# Fitting a nanobody to a lysine-rich site on a PC4 domain protein

A surface rich in lysine poses a double problem. Each lysine ends in a positive charge that needs water or a polar partner, yet its hydrocarbon stem can lie against nonpolar groups. Here the lysines are mixed with aromatic and other residues across strands and loops, so a binder must accommodate both charge and shape.

The target is the transcriptional coactivator p15 (PC4) C-terminal domain-containing protein from Cellia, possibly just one domain of it. All structures and binding effects described here are computed rather than measured.

Target sequence: MPKNKKKESSTDSDTSFEDRTPAKQPKKADKSSDDAGQVPNSFSLDKNRKLTVTEFKGKVYVGVREYYEKDGKEMPSKKGISLTVPQWKQLLEHADAVNELIKKF

Starting nanobody: QVQLVESGGGLVQAGGSLRLSCAASGSISDDDNMGWYRQAPGKQRELVAAIFVGGPIYYADSVKGRFTISRDNAKNTVYLQMNSLKPGDTAVYYCNLDRFPGDIIEDYWGQGTQVTVSS

This is the structural model for those sequences.
């Protein structure tokens, strides 16, 4: 399945994005549910992994998950995790510390 | 190694309802993708409804609001409730299970059940 990729230079994230107003540029999630192979409410991370926003039993989840092609559609596999919105916010609160740790390697 | 057996198809007048069942020979779990596909003569098979890994539910636009997928893990069974049926819903309906042991995708299909909607 071809990955829906354009110009990806995703350099925006390193800080609390809520504080930046003039230079903000929200990345557009894939929204076409009628296009075969498109996953709605998602951002590609690489050739087969996506960051997604989904709803199940009235709760919203943010997921990082591997996808595969079947019958012209991208399907989620078991490889991945879904976070609750509070867990997603906890992840974002640690982003600066994680970026500092990345520098050590 | 998993067998899937569909039932509940048949002939129904437009506007009517049918409930399809798919019994699996082994345990089904939240780690599986399970769903219903359909294929009309001369058309490609299309995904109609699915319960994906972790529980999210998908419906094709053509059936949203009319069809409901559900699962009873204790009975190893997936259901498709089909209401407000239209002649365009006429197809063979297949139950499907994808499992993910290790790095492998195992893909299981039932033999299909015919649904015919008369005008």
């Amino acid at each position: 399945m071809p990955k829906n990729k354009k110009k990806e230079s995703s350099t925006d994230s390193d800080t609390s994005f809520e504080d930046r107003t003039p230079a903000k540029q929200p990345k557009k999630a894939d929204k076409s549910s009628d296009d075969a192979g498109q996953v709605p409410n998602s951002f590609s991370l690489d050739k087969n992994r996506k960051l997604t926003v989904t709803e199940f039993k009235g709760k919203v989840y943010v997921g990082v998950r591997e996808y595969y092609e079947k019958d012209g559609k991208e399907m989620p596999s078991k490889k991945g995790i879904s976070l609750t919105v509070p867990q997603w916010k906890q992840l974002l609160e640690h982003a600066d510390a994680v970026n500092e740790l990345i520098k050590k390697f | 190694q998993v067998q899937l057996v569909e039932s509940g198809g048949g002939l129904v007048q437009a506007g009517g309802s049918l409930r399809l069942s798919c019994a699996a020979s082994g345990s089904i779990s939240d780690d599986d993708n399970m769903g219903w596909y359909r294929q009309a003569p001369g058309k490609q098979r299309e995904l109609v409804a699915a319960i994906f890994v972790g529980g999210p539910i998908y419906y094709a636009d053509s059936v949203k609001g009319r069809f409901t997928i559900s699962r009873d893990n204790a009975k190893n069974t997936v259901y498709l409730q089909m209401n407000s049926l239209k002649p365009g819903d006429t197809a063979v309906y297949y139950c499907n299970l994808d499992r993910f042991p290790g790095d492998i995708i195992e893909d299981y299909w039932g033999q299909g059940t015919q649904v015919t909607v008369s005008s």

Residues are numbered sequentially along each chain, without an antibody numbering scheme. Mutations always belong to the binder, whose three variable loops are CDR1, CDR2 and CDR3. Each candidate is made from, and compared with, the best design so far, initially the starting nanobody.

## Candidate 1

F100→V and D103→S, both in CDR3, are together predicted to be harmful. Originally, F100 rests against target Y68, S77 and K78, while D103 forms a salt bridge with target K79. Valine offers less surface and serine no charge, which may explain the loss, but the candidate cannot be placed reliably on the target.

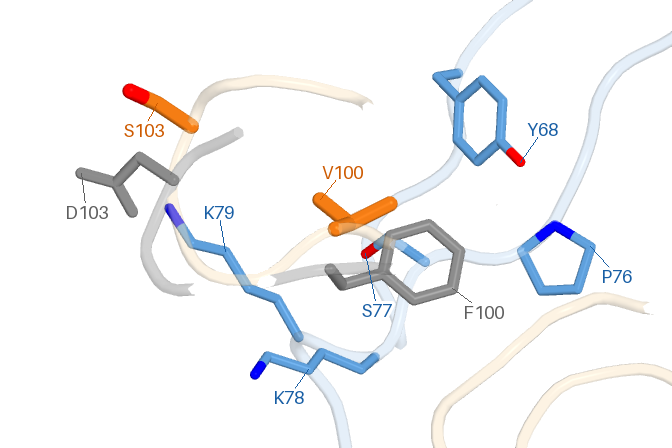
F100→V and D103→S near target Y68, S77, K78 and K79, with old side chains gray, new ones orange and target residues blue. Throughout, dashed lines are the polar contacts of just the one model drawn; only those that persist from model to model count as bonds in the text.

## Candidate 2

With D31→N in CDR1 and N96→Y in CDR3, predicted binding is weaker. Residue 31 goes from lying against target K78 to grazing it. Residue 96 trades its hydrogen bond to target K70 for packing against K70 and M75, and binder Y58 loses its hydrogen bond to target K73. The added packing apparently fails to repay these losses.

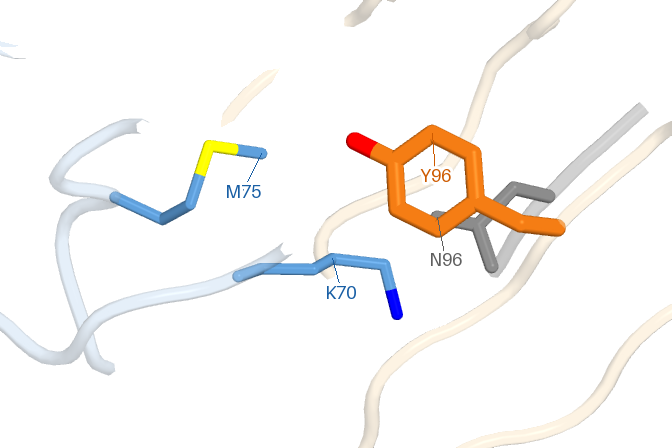
N96→Y beside target K70 and M75.

## Candidate 3

The CDR3 pair I105→R and D107→S ranks worse. Arginine keeps isoleucine's contact with target Y68 but brings a positive charge near target K70, just as serine removes a salt bridge to that lysine. The binder also shifts. Replacing attraction with repulsion is a plausible cause.

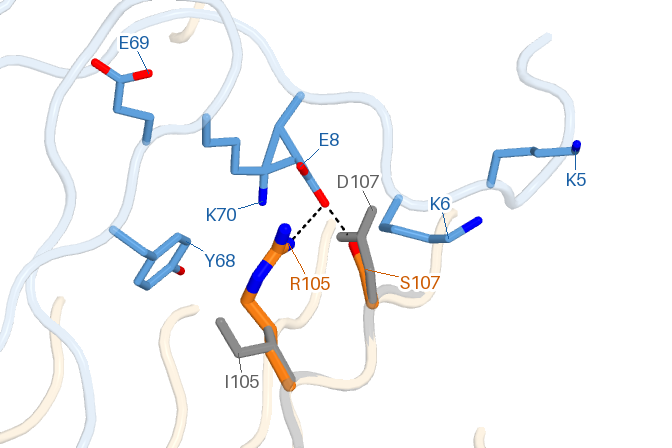
I105→R and D107→S near target Y68, E69 and K70, with the old binder laid onto the new pose.

## Candidate 4

Y58→F in CDR2 and D98→E in CDR3 come out far behind in the prediction, with no dependable pose. Phenylalanine lacks the hydroxyl of Y58, a residue that hydrogen-bonds to target K73. D98 both hydrogen-bonds to target Y68 and pairs with the charge of K70, an arrangement the longer glutamate may not fit. Either conservative change could be responsible.

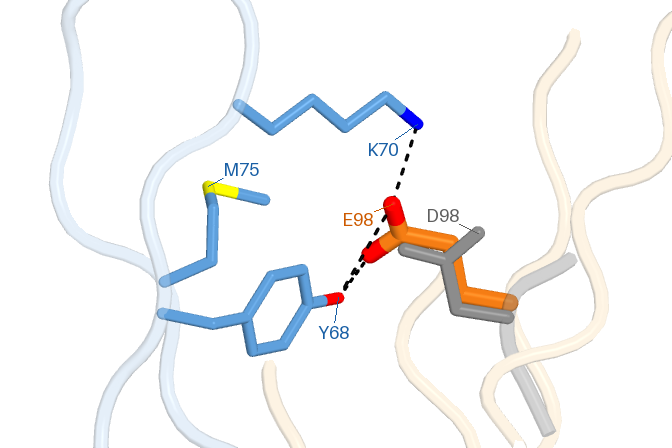
D98→E beside target Y68, K70 and M75.

## Candidate 5

On its own, P56→I in CDR2 is predicted to be deleterious. The proline only brushes target F56, and isoleucine finds no lasting contact. The loop may give up proline's backbone restraint while getting nothing in return.

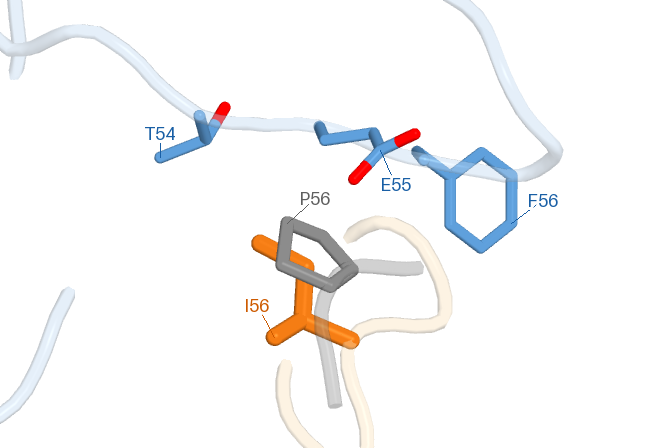
Binder P56→I near target T54, E55 and F56.

## Candidate 6

Predicted binding is weaker after F52→A in CDR2. The phenyl ring covers target M75 and P76, whereas the alanine candidate has no reliable placement. Because this mutation stands alone, it suggests that covering this nonpolar patch matters and that a methyl group is too small for the job.

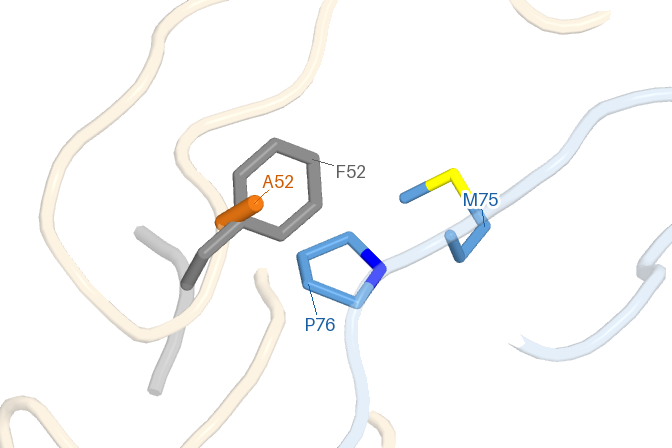
F52→A beside target M75 and P76.

## Candidate 7

D103→G in CDR3 is predicted to be neutral. The salt bridge to target K79 gives way to a faint contact at no apparent cost, perhaps because water satisfies these charges about as well. This hints that F100→V was the trouble in candidate 1, although serine and glycine are not equivalent. The starting nanobody remains the best design so far.

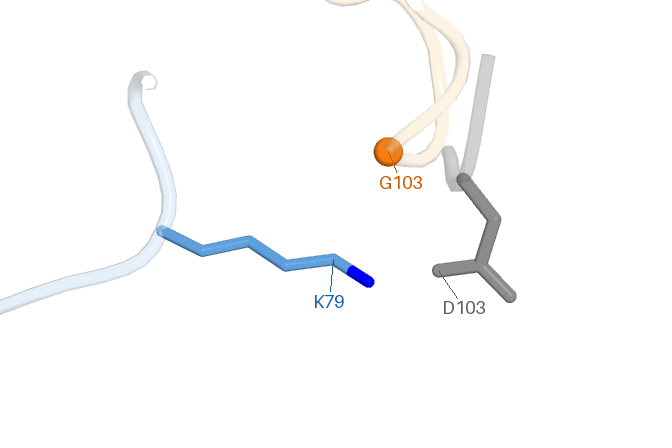
D103→G beside target K79.

## Candidate 8

Combining D31→N in CDR1 with F52→G in CDR2 ranks far worse. The original residues lie against target K78 and the M75–P76 patch, respectively, and no trustworthy pose emerges for their replacements. Glycine removes the ring and may loosen the loop, but its effect cannot be separated from that of D31→N.

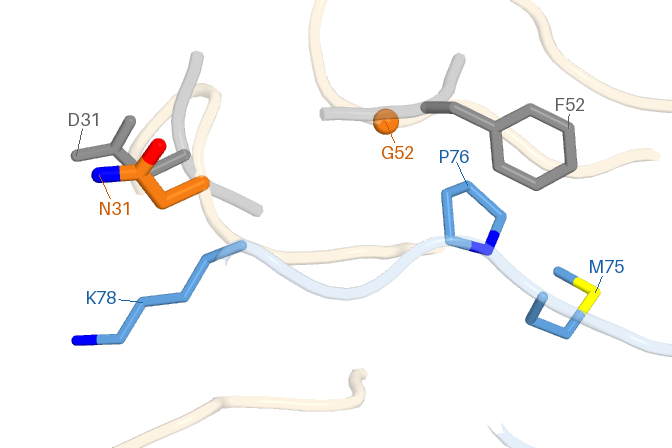
D31→N and F52→G near target M75, P76 and K78.

## Candidate 9

D31→G in CDR1 plus P56→I in CDR2 is predicted to be very harmful. D31 had leaned on target K78 and P56 had skimmed target F56; the new contacts are uncertain. The drop exceeds that of P56→I alone, suggesting that losing the aspartate adds a cost, through lost contact or extra flexibility.

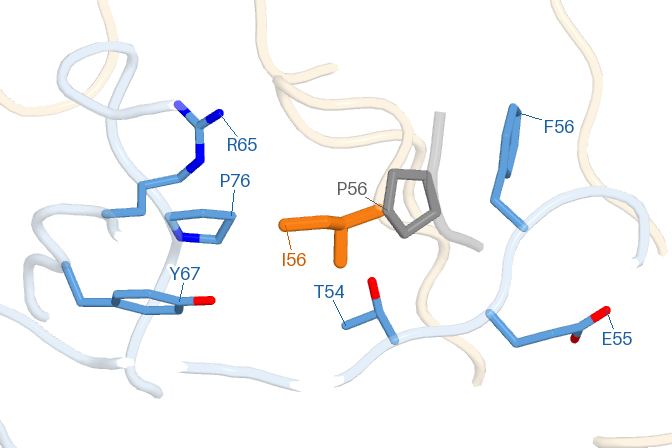
Binder P56→I with target T54, F56, R65 and their neighbours.

## Candidate 10

The single CDR3 mutation F100→L comes out behind in the prediction. Leucine still meets target Y68, S77 and K78, and adds a backbone hydrogen bond to K78. As the binder shifts, its V53 gains packing against target P76, and its D98 against target Y68. These gains do not explain the result, though a flat ring may fit here better than a branched chain.

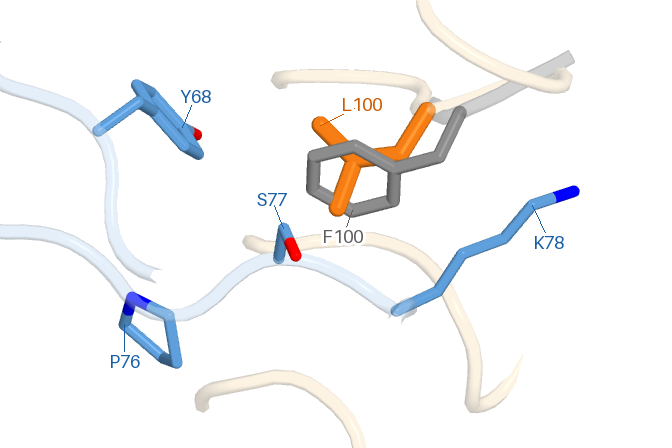
F100→L among target Y68, P76, S77 and K78.

## Candidate 11

Together, F52→Y and G55→I in CDR2 rank worse. Tyrosine preserves the contacts with target M75 and P76, and residue 55 goes from grazing target F56 to resting on P76. Binder V53 and P56 gain packing against target S77 and F56, respectively. However, binder framework residue L47 leaves target M75, and binder Y58 loses its hydrogen bond to target K73. Added bulk may disturb neighbouring contacts that are worth more.

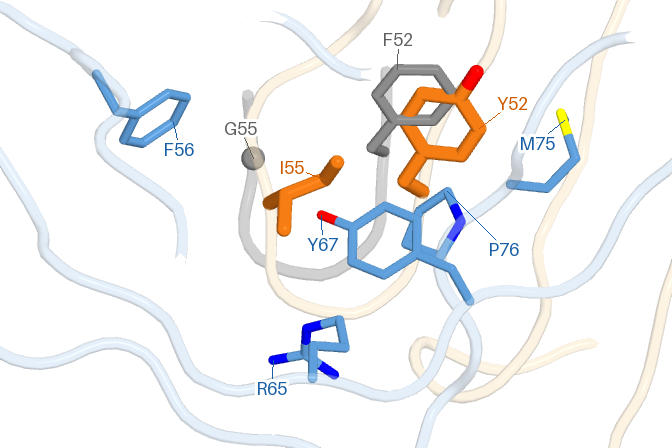
F52→Y and G55→I near target F56, M75 and P76.

## Candidate 12

With V53→D and G55→D in CDR2, predicted binding is much weaker. V53 had lain against target K78 and G55 had lightly touched target F56, but the aspartates cannot be positioned with confidence. Acids may be costly where they must shed water beside nonpolar groups, even on a positively charged target.

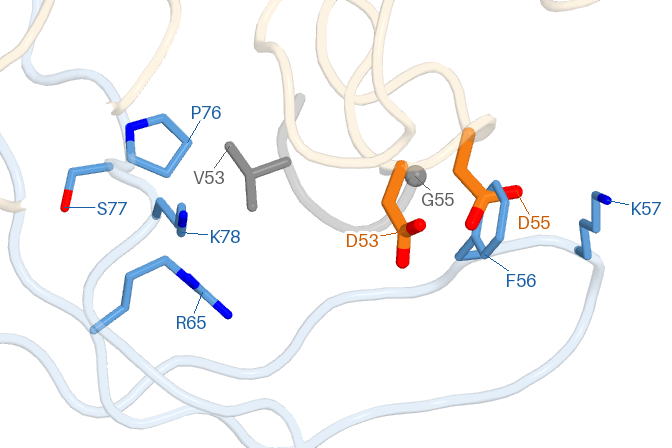
V53→D and G55→D near target F56, R65 and K78, with the variant laid onto the earlier design's pose.

## Candidate 13

D31→E in CDR1 and D98→L in CDR3 are predicted to be strongly deleterious, and the pose is unresolved. Glutamate retains the charge of D31, which sat against target K78. Leucine can reproduce neither D98's hydrogen bond to target Y68 nor its salt bridge to K70. That makes D98→L the likelier cause on chemical grounds, though it is not tested alone.

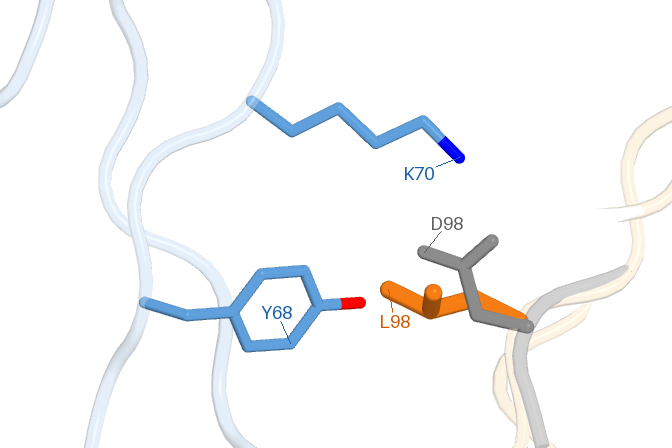
D98→L near target Y68 and K70, with the variant laid onto the earlier design's pose.

## Candidate 14

The candidate carrying F52→I and G55→S in CDR2 ranks worse. No clear pose shows what becomes of F52's packing against target M75 and P76, or G55's light touch on target F56. Hydrophobicity alone may be insufficient at position 52, although serine could also contribute.

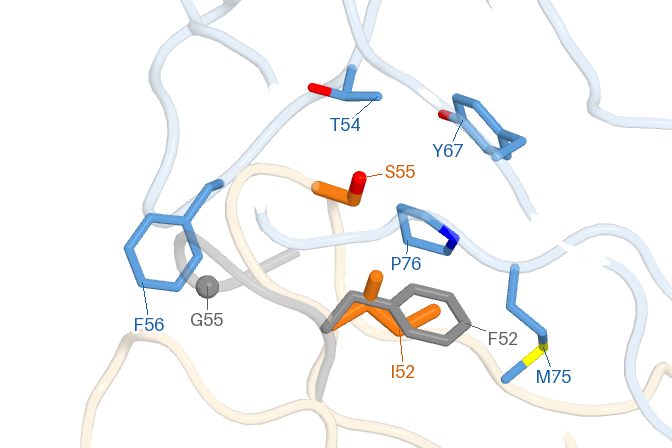
F52→I and G55→S near target F56, M75 and P76, with the variant laid onto the earlier design's pose.

## Candidate 15

E106→R in CDR3 is predicted to be beneficial. Neither glutamate nor arginine makes a persistent contact with the target, so the contacts do not explain the gain. An effect on loop conformation is one possibility. This candidate becomes the best design so far, and R106 is carried forward.

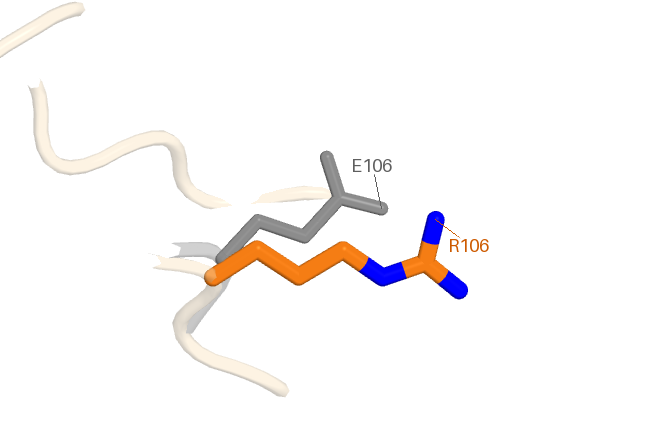
E106→R, with the old binder laid onto the new pose and no target residue close enough to draw.

## Candidate 16

G54→T in CDR2 leaves predicted binding about the same. Where glycine grazed target F56, threonine settles against target R65, and binder D31 gains a salt bridge to target K78. The cost of removing water or adjusting the loop may offset these contacts. The mutation is not kept at this step.

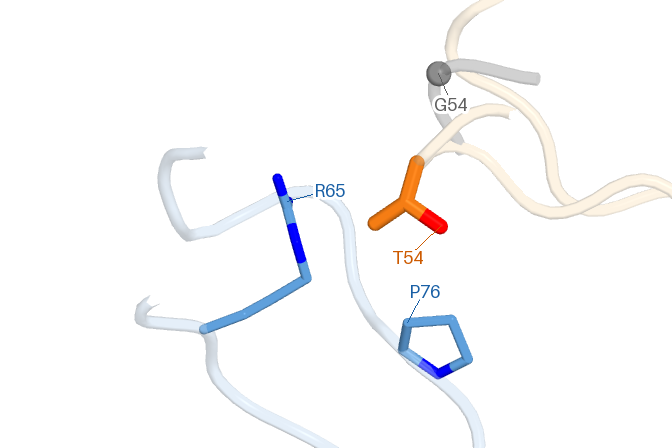
Binder G54→T beside target R65 and P76.

## Candidate 17

F100→Y and D103→K in CDR3 come out far behind in the prediction. In a shifted pose, tyrosine keeps target Y68 and S77 but exchanges K78 for E66. Lysine loses the salt bridge to target K79 and finds no stable partner. Since losing that bridge was harmless in candidate 7's prediction, the added positive charge, the hydroxyl or both are more likely causes.

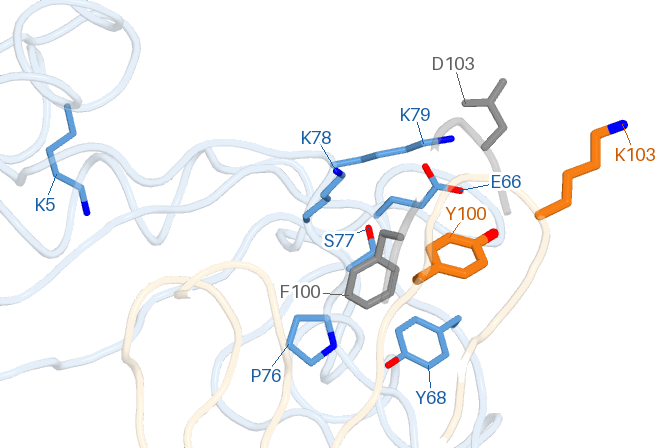
F100→Y and D103→K near target E66, Y68, S77, K78 and K79.

## Candidate 18

With G54→T and P56→L in CDR2, predicted binding is stronger, and both mutations are kept. The old residues only skimmed target F56. Now binder T54 rests against target R65, and binder L56 against target T54 and F56. At target K78, binder D31 gains a salt bridge while binder V53 loses its packing.

G54→T alone was predicted to be neutral, so the gain probably comes from leucine or from the pairing. Isoleucine at position 56 ranked worse in the starting background, which suggests that side-chain shape or the accompanying mutations matter.

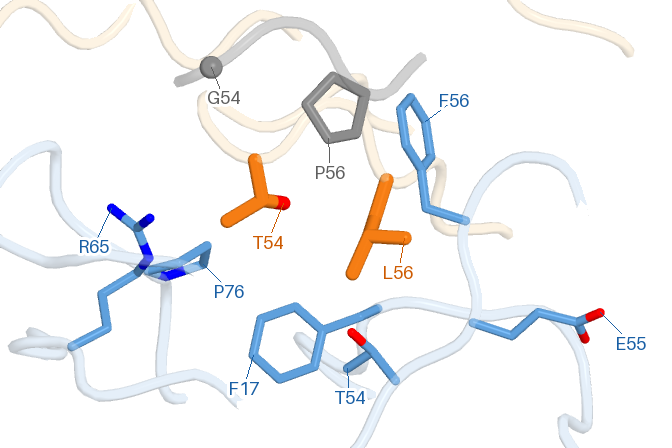
Binder G54→T and P56→L near target T54, F56 and R65.

## What this target wants from a binder

The best design overall is candidate 18, carrying G54→T, P56→L and E106→R. It ranks far better than the start, and its predicted interface is moderately confident.

Final nanobody: QVQLVESGGGLVQAGGSLRLSCAASGSISDDDNMGWYRQAPGKQRELVAAIFVTGLIYYADSVKGRFTISRDNAKNTVYLQMNSLKPGDTAVYYCNLDRFPGDIIRDYWGQGTQVTVSS

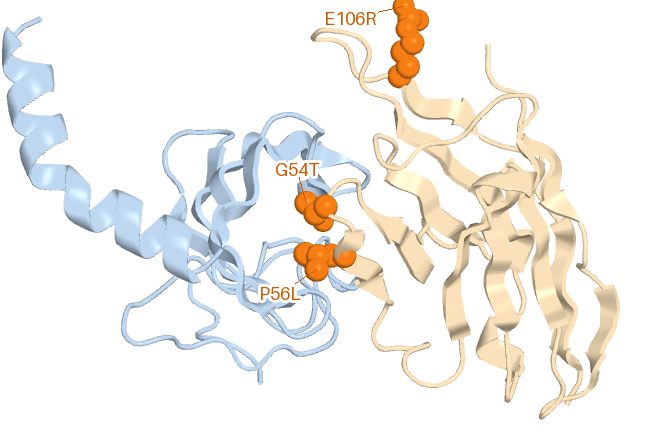
The whole final complex, with the target pale blue, the binder pale orange and the side chains that differ from the start as orange spheres.

The predictions favor short, well-placed polar side chains around target Y68 and K70. Binder D98 engages both, N96 hydrogen-bonds to K70, and N33 hydrogen-bonds to Y68 and the backbone of target P76. Binder I105 and W109 add packing around this centre. Elsewhere, binder D31 and R45 form salt bridges with target K78 and D71, respectively, and binder Y58 hydrogen-bonds to target K73.

They also favor phenylalanine at binder position 52, covering target M75 and P76, and at position 100, against target Y68, S77 and K78. Binder L47 adds nonpolar contact with target K73 and M75. Leucine at binder position 56, accompanied by threonine at 54, extends the interface over target T54, F56 and R65. Arginine is favored at binder position 106 for reasons the contacts leave open, while the acid at 103 appears dispensable.

The predictions argue against shrinking either phenylalanine. With less certainty, because the mutations came in pairs, they also discourage replacing D98, adding acids at binder positions 53 and 55, or introducing positive charges at 103 and 105, near the target's lysines.